Target, a peptidase A2 domain-containing protein from Sphingomonadaceae: MSEINWSHDGRRITLPVRILRADNPFDLTFLDAVALVDTGATVSGIDQSIAEKLGLESLGKRPLQSAQGLGHTERYMFRIGLMPDGSDQASLPFIFDACYGFSLTGSEHFTALIGMDILRQCDFAIDRQSRCRLVFG

Starting design, a 76-residue minibinder: SDERRKRYLKKLEVLLKGLEKLISKGKVSEEILEMEKAAKVYIKALENEEYARAINYKTLERMFKMMKEYIKKEMQ

Computed backbone of the complex, before any changes:
């Protein structure tokens, strides 16, 4: 069992993650990213630039429901790795199974998104002192 | 927990030896070299109790299955 404990800024819940290619479990190539924790998202996502840098192949466009109707976004298969408390640069992340995720337009605050596809595998809590706890494994 | 780590470390070391035997016989490909590289990274992580806490053992089991099948096929 692994966990991450941190504080949010009162605006967004974000944490550092590693994004890995999905096609080969022996492929440990990764890029660092900051992920928004989003219980309102059914699936996880990554910025288009991350998909390009990792050389991910687009799986086509999929419908994305919005307040203004049906839209489309590029889809990719990728893995997300989490770095538990006590990890350092030499540590392997806890690598979740591959996501069928979407591309997003990132911001200065995040370039990845953790959706319910990952969060349903975790215990996730926030409290009145802006503390976050994520438990997995 | 520590018993699980040590068991997986032993299993992975055996499989790495199998891969290295194939390589010594000239059976070299991009695939086997990638497997060998990843196996060495996981072995190093498993040797340190703190680093091993992050390992997703479900993923490691899948890697074991793939390595065993590769070695069995190439040893024929």
């Amino acid at each position: 069992m692994s966990e991450i404990n941190w504080s949010h800024d009162g605006r967004r819940i974000t944490l550092p993650v590693r994004i890995l290619r999905a096609d080969n479990p022996f492929d440990l190539t990764f890029l660092d990213a900051v992920a928004l924790v989003d219980t309102g998202a059914t699936v996880s996502g990554i910025d288009q630039s991350i998909a390009e840098k990792l050389g991910l192949e687009s799986l086509g466009k999929r419908p994305l429901q919005s307040a203004q109707g049906l839209g489309h976004t590029e889809r990719y298969m990728f893995r997300i790795g989490l770095m538990p408390d006590g990890s350092d640069q030499a540590s392997l992340p806890f690598i979740f199974d591959a996501c069928y995720g979407f591309s997003l337009t990132g911001s200065e605050h995040f370039t990845a998104l953790i959706g319910m596809d990952i969060l349903r595998q975790c215990d996730f809590a926030i409290d009145r002192q802006s503390r976050c706890r994520l438990v997995f494994g | 927990s520590d018993e699980r780590r040590k068991r997986y470390l032993k299993k992975l070391e055996v499989l790495l030896k199998g891969l290295e035997k194939l390589i010594s016989k000239g059976k070299v490909s991009e695939e086997i070299l990638e497997m060998e590289k990843a196996a060495k990274v996981y072995i190093k992580a498993l040797e340190n109790e703190e680093y091993a806490r992050a390992i997703n053992y479900k993923t490691l089991e899948r890697m074991f299955k793939m390595m065993k099948e590769y070695i069995k096929k190439e040893m024929q």

The site is mostly loop. One target stretch, Asn24 to Leu28, displays the hydrophobic Pro25, Phe26 and Leu28. Another runs from Leu92 through Phe94 to Asp97, and Pro84 and the strand residue Ser2 also take part. All structures and outcomes here come from computational prediction, and none has been tested experimentally.

In the starting design, our first baseline, the binder's second and fourth helices surround target Phe26 with Met35, Ala38, Met63, Met66 and Met67. Binder Val41 and Tyr42 meet Leu28, while the third helix and the loop after it reach Ser2, Pro84, Phe94 and Ile95. Binder Lys58 and Arg62 form salt bridges with Asp97. Each mutant is made from the current baseline and compared with it, and all mutated positions are the binder's.

V41L/I55M decreases predicted affinity and is not kept. In the baseline, Val41 on the second helix rests against target Leu28, and the loop residue Ile55 grazes Leu92 and Phe94. The mutant cannot be placed on the target with confidence. Both mutations preserve hydrophobicity but alter branching, so shape may be the difficulty at either position.

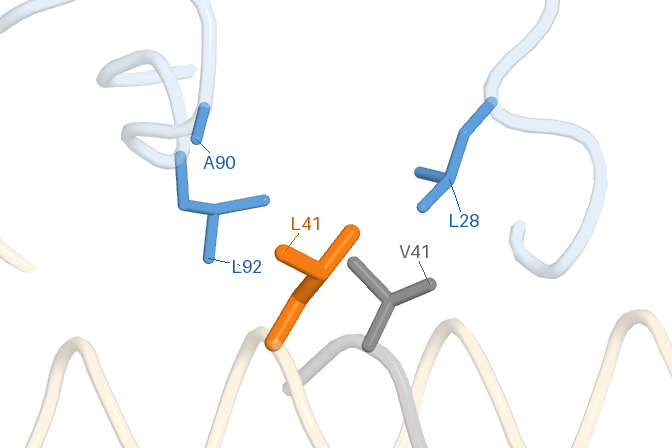
V41L near target Leu28, Ala90 and Leu92, with the old side chain gray, the new one orange and target residues blue. Dashes in these pictures mark polar contacts in a single prediction; the text counts only contacts that most of the models share.

R53K/M63V is predicted to be deleterious. Arg53, on the third helix, hydrogen-bonds to target Ser2 through its backbone, which lysine could also do. Met63, on the fourth, lies against Phe26, and a short, branched valine might not reach the ring. That makes M63V the likelier cause, but there is no reliable pose to check it against. The baseline stands.

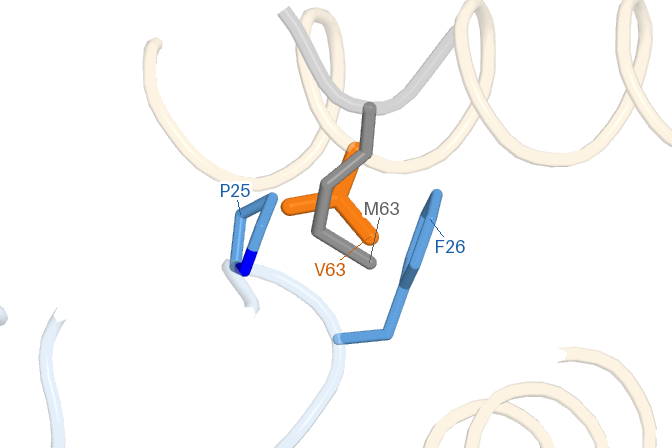
M63V beside target Pro25 and Phe26.

V41I/R62K is favored by the calculation and becomes the baseline. Ile41 keeps the contact with target Leu28, adding a carbon while retaining the beta branch that leucine lacks. On the fourth helix, Lys62 only brushes Asp97, where arginine made a salt bridge. Fuller packing at 41 is a plausible source of the gain, although the contacts alone do not explain it.

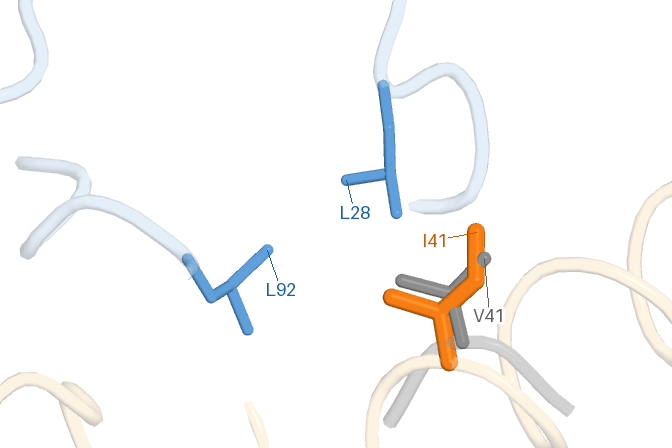
V41I with target Leu28 and Leu92.

With A38R/M63R, predicted affinity decreases sharply and no dependable complex emerges. Baseline Ala38 touches target Phe26, and Met63 touches both Pro25 and Phe26. Two long, charged side chains probably crowd this nonpolar patch and would be costly to shield from water. We discard the pair.

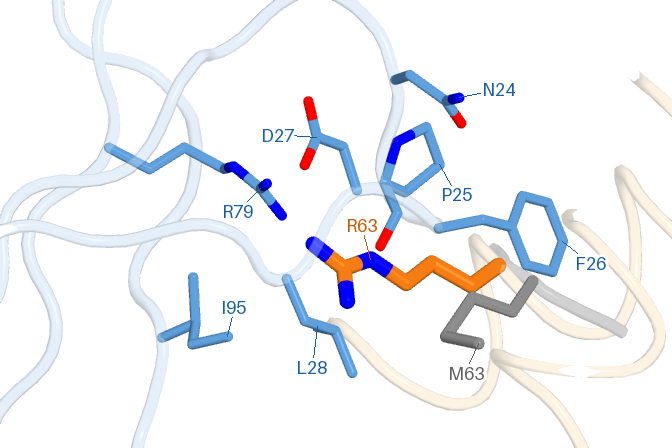
M63R, with the mutant overlaid on the earlier design's pose, near target residues including Pro25, Phe26 and Asp27.

K11R/M67I/K73R is predicted to be neutral, leaving the baseline unchanged. Positions 11 and 73, on the first and fourth helices, make no lasting target contact with either basic residue. Ile67 sits against target Phe26 as methionine did, suggesting that this side of the ring accepts another hydrophobic shape.

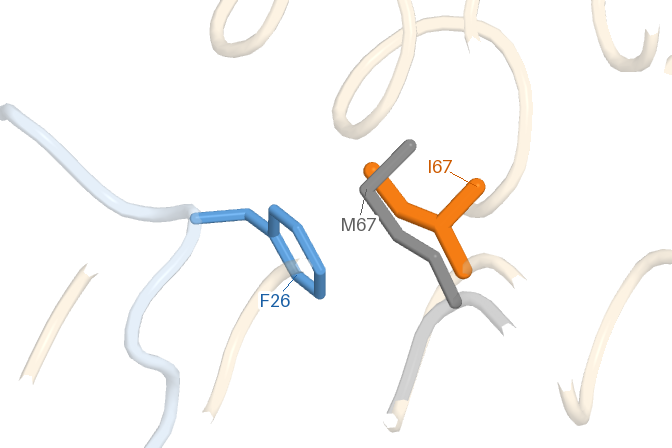
M67I next to target Phe26.

E34Q/I55V increases predicted affinity greatly and is carried forward. Glu34, on the second helix, hydrogen-bonds to target Asn24 and contacts Phe26, but holds a negative charge near Asp27. Glutamine keeps both contacts without that charge. Val55 grazes Leu92 and Phe94 as isoleucine did, and binder Ala45 regains a contact with Leu92 seen in the starting design. Relief of repulsion and an easier fit for the smaller loop residue are both possible explanations.

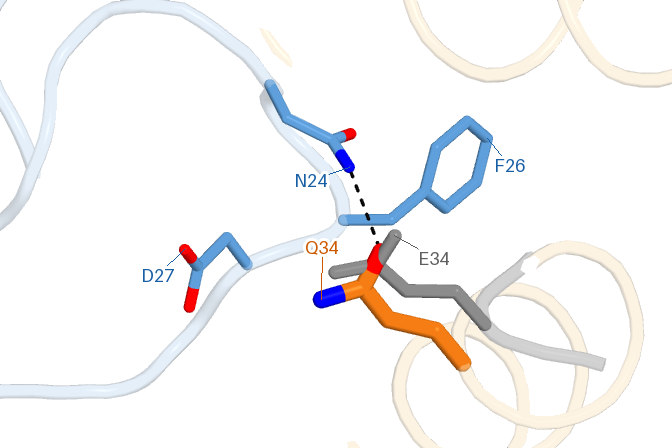
E34Q among target Asn24, Phe26 and Asp27.

The calculation strongly disfavors M35W/M67L, and we drop it. Both methionines contact target Phe26 in the baseline, whereas the mutant's placement is uncertain. Since position 67 tolerates isoleucine, suspicion falls mainly on the rigid, bulky tryptophan, though leucine may contribute.

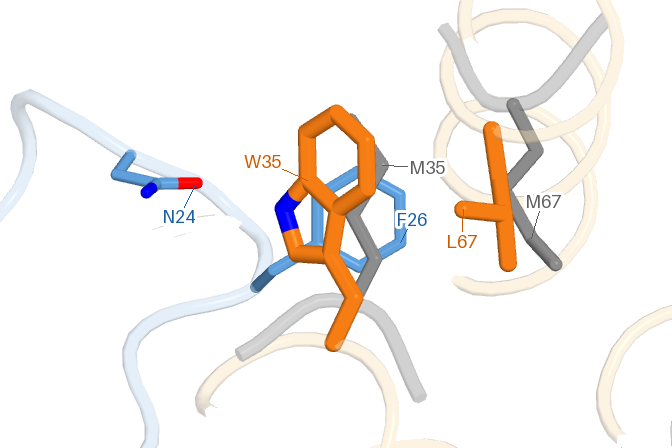
M35W and M67L with target Asn24 and Phe26.

M35V/N56W is predicted to be highly deleterious, with no trustworthy pose, and is also set aside. Valine shortens the side chain that meets target Phe26. The loop residue Asn56 lies against Phe94 and hydrogen-bonds to the backbone of Ile95, and tryptophan is unlikely to reproduce that compact polar fit. Either change could account for the loss.

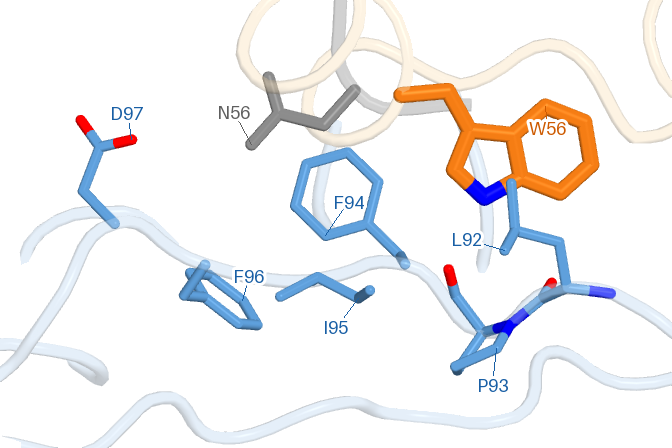
N56W, with the mutant superimposed on the earlier design's pose, beside target Leu92 through Asp97.

Predicted affinity falls steeply for R53A/M63E, which yields no well-defined complex and is not retained. Alanine still has the backbone with which Arg53 bonds to target Ser2, while glutamate brings a charge to the nonpolar Pro25 and Phe26. Valine, arginine and glutamate at 63 all appear in disfavored mutants. This suggests a need for a long, uncharged side chain, although each comes with a second mutation.

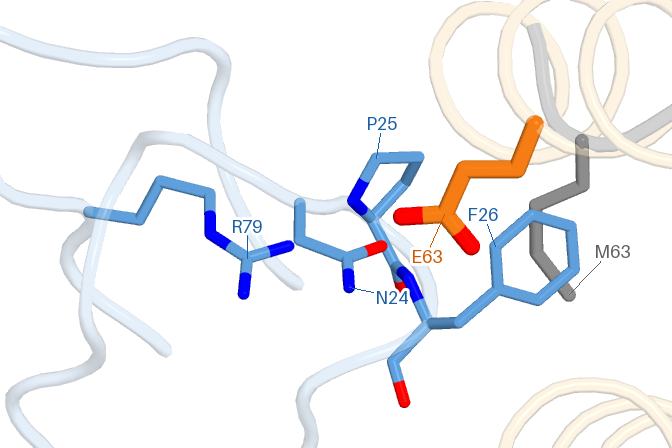
M63E, with the mutant laid onto the earlier design's pose, near target Asn24, Pro25, Phe26 and Arg79.

A45M/A54Y is heavily disfavored by the calculation. Ala45 on the second helix touches target Leu92, and Ala54 on the third touches Pro84. A contact made by a lone methyl group implies close approach, so larger residues may force the surfaces apart. The mutant's binding mode is unresolved, and both alanines stay.

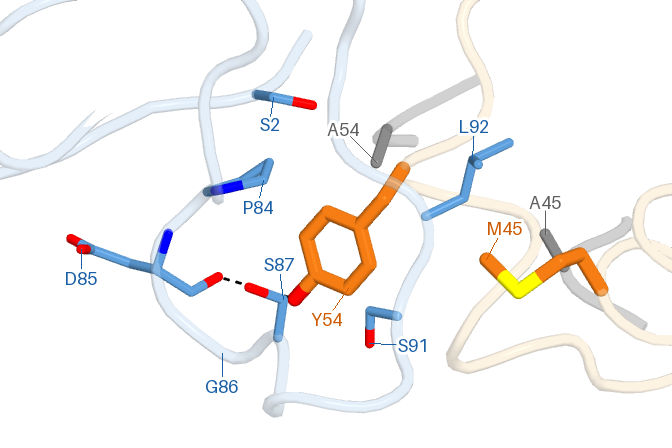
A54Y and A45M with nearby target residues, including Ser2, Pro84 and Leu92.

Q34E/E49A leaves predicted affinity essentially unchanged, so the baseline keeps Gln34. Glutamate retains the contacts with target Asn24 and Phe26 and restores the like charge near Asp27, while binder Ala45 loses Leu92. Position 49, on the third helix, has no stable target contact before or after. Unless E49A offsets a penalty, the charge at 34 matters little, and I55V may deserve more of the earlier credit than its light contacts suggest.

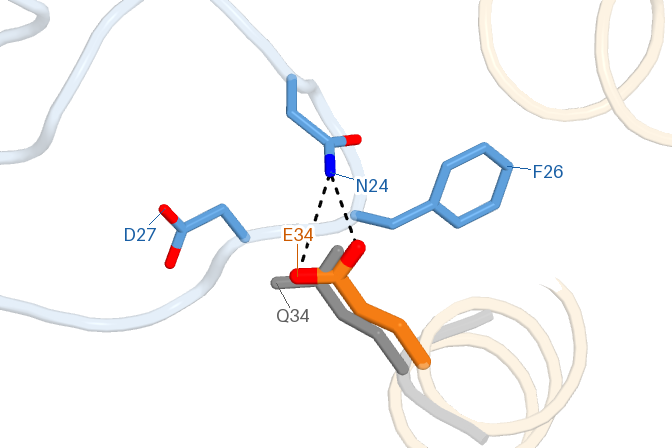
Q34E among target Asn24, Phe26 and Asp27.

V55F/K58H causes a large decrease in predicted affinity and is rejected. Phe55 presses against target Leu92, which valine only grazed, and His58 on the fourth helix, like the baseline lysine, scarcely reaches Asp97. Elsewhere, binder Tyr51 picks up Ser87 and Lys62 picks up Pro25. However, Arg53 loses its bond to Ser2, and Lys62 loses the salt bridge to Asp97 that it makes in the current baseline. The larger ring may shift the binder, trading polar anchors for less useful packing.

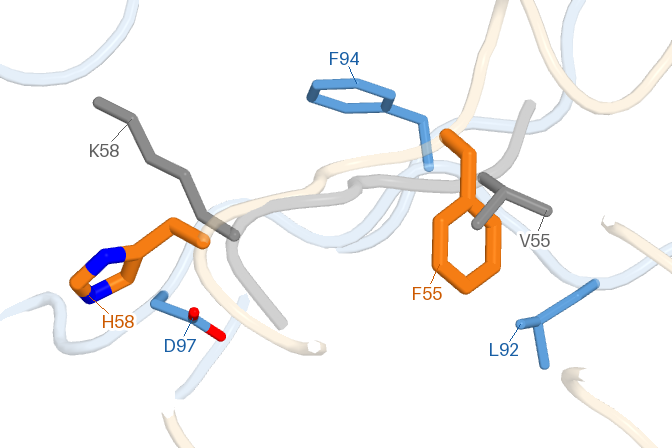
V55F and K58H with target Leu92, Phe94 and Asp97.

E13Q/A38T/A39S is predicted to be beneficial and becomes the baseline. Where Ala38 simply touched target Phe26, threonine contacts both Phe26 and Leu28 and hydrogen-bonds to the Phe26 backbone. Its methyl and hydroxyl groups suit a loop offering nonpolar side chains beside an accessible peptide group. Neighboring Ser39 newly skims Phe26, and position 13 on the first helix remains out of contact. Thr38 is the likeliest source of the gain, which comes despite binder Tyr42 losing Leu28 and Ala45 losing Leu92.

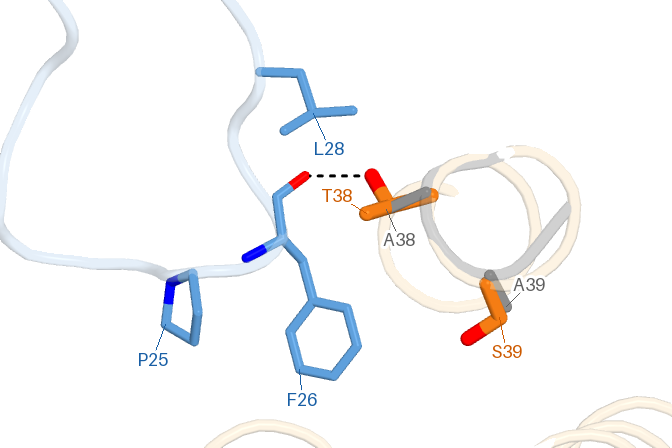
A38T and A39S beside target Pro25, Phe26 and Leu28.

For M35I/T38V, predicted affinity decreases, and the baseline holds. Ile35 still meets target Phe26. Val38, nearly the same shape as threonine, keeps the contacts with Phe26 and Leu28 but cannot make the hydrogen bond. Binder Gln34 now bonds to the Phe26 backbone and leaves Asp27, while Ile41 loses Leu28. This supports a role for the threonine hydroxyl, though M35I could share the cost.

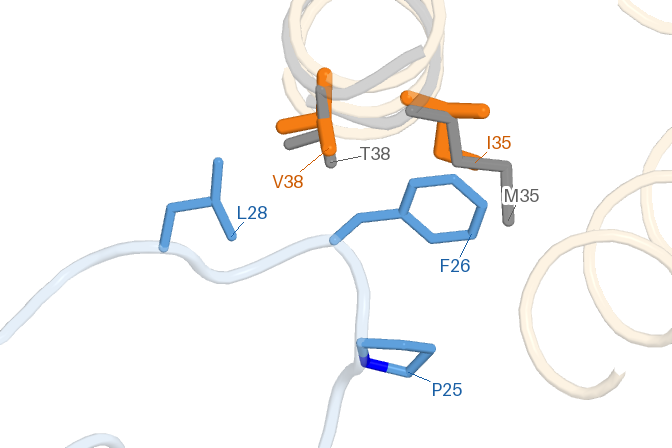
T38V and M35I beside target Pro25, Phe26 and Leu28.

The calculation is indifferent to D2A/V14A/K17A, which is not adopted. All three positions lie on the first helix and have no persistent target contact, either originally or as alanine, so these side chains appear to contribute little to recognition.

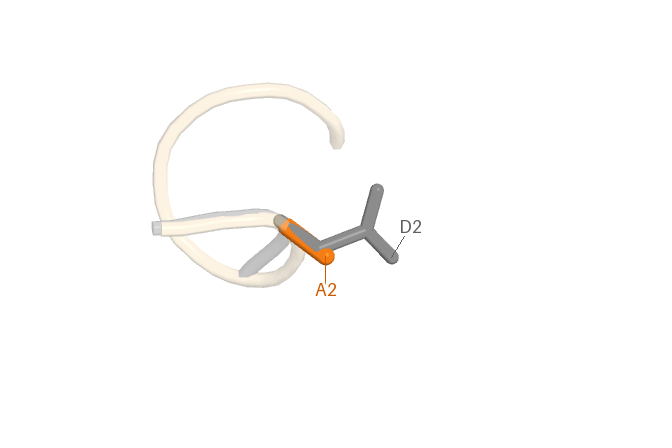
D2A, with no target residue close enough to be drawn.

K25Q/E30D/N48D is likewise predicted to be neutral, and the baseline is unchanged. These positions, on the first helix, the second helix and a loop, stay off the interface. The binder becomes more negative overall, apparently with little consequence at this distance from the site.

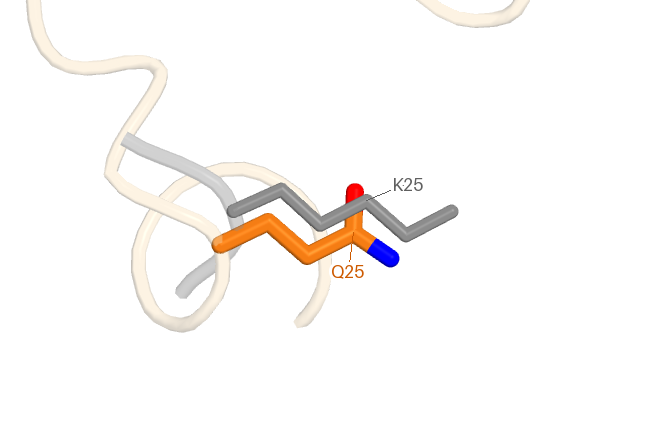
K25Q, with no target residue near enough to show.

V55A/K62R lowers predicted affinity and is not kept. Ala55 still grazes target Leu92 and Phe94, while Arg62 lies against Pro25 in place of lysine's salt bridge to Asp97. Losing that bridge may matter, but arginine forms it in the starting design, so the residue itself is capable of it. Removing side-chain bulk at 55 may also alter how the binder sits.

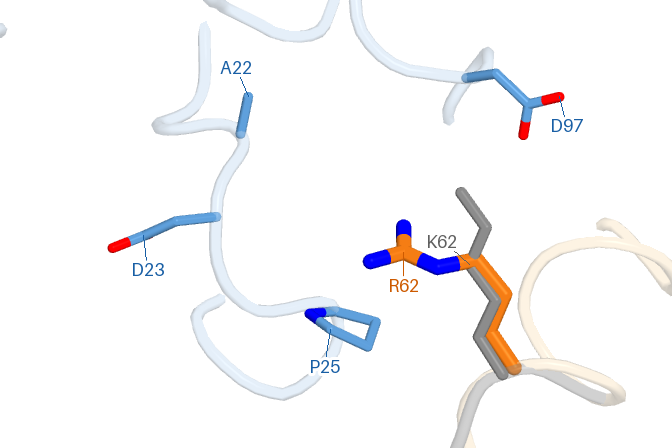
K62R with target Ala22, Asp23, Pro25 and Asp97.

The best design overall carries E13Q/E34Q/A38T/A39S/V41I/I55V/R62K. Its interface is modelled with confidence, and its predicted affinity is far higher than that of the starting design.

Final sequence: SDERRKRYLKKLQVLLKGLEKLISKGKVSEEILQMEKTSKIYIKALENEEYARAVNYKTLEKMFKMMKEYIKKEMQ

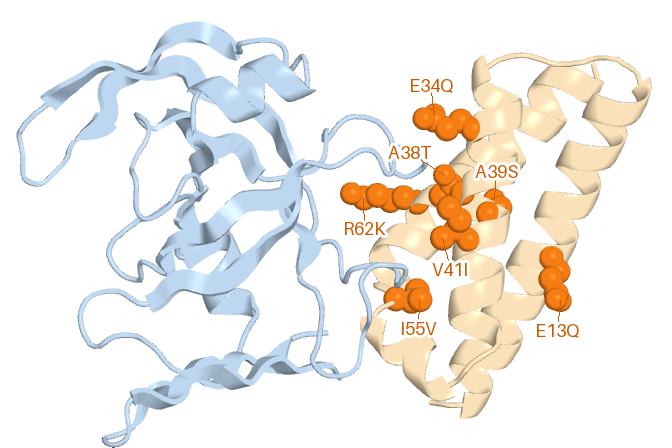
The whole final complex, with the target pale blue, the binder pale orange and side chains that differ from the start as orange spheres.

The predictions favor a binder that encloses target Phe26 and neighboring Pro25 in flexible hydrophobic side chains. Binder Met35, Met63, Met66 and Met67 supply these, and isoleucine is tolerated at 67. Position 38 is best served by threonine, which combines packing with a hydrogen bond to the target backbone. Ile41 covers Leu28 and Tyr42 covers Leu92. Position 34 hydrogen-bonds to Asn24 as either glutamine or glutamate, with the advantage of glutamine uncertain.

Across the rest of the site, the calculation favors compact residues and preserved polar contacts: alanine at 45, Ala54 against target Pro84, a mid-sized valine at 55, and Asn56 against Phe94 and the Ile95 backbone. The backbone of binder residue 53 holds Ser2, and Lys62 pairs with Asp97. Because the mutations come in groups, these individual preferences remain inferences. The predictions argue against charges at 38 and 63, short branched replacements for Met35 and Met63, and large aromatics at 35, 54, 55 and 56, while changes confined to positions away from the site offer little.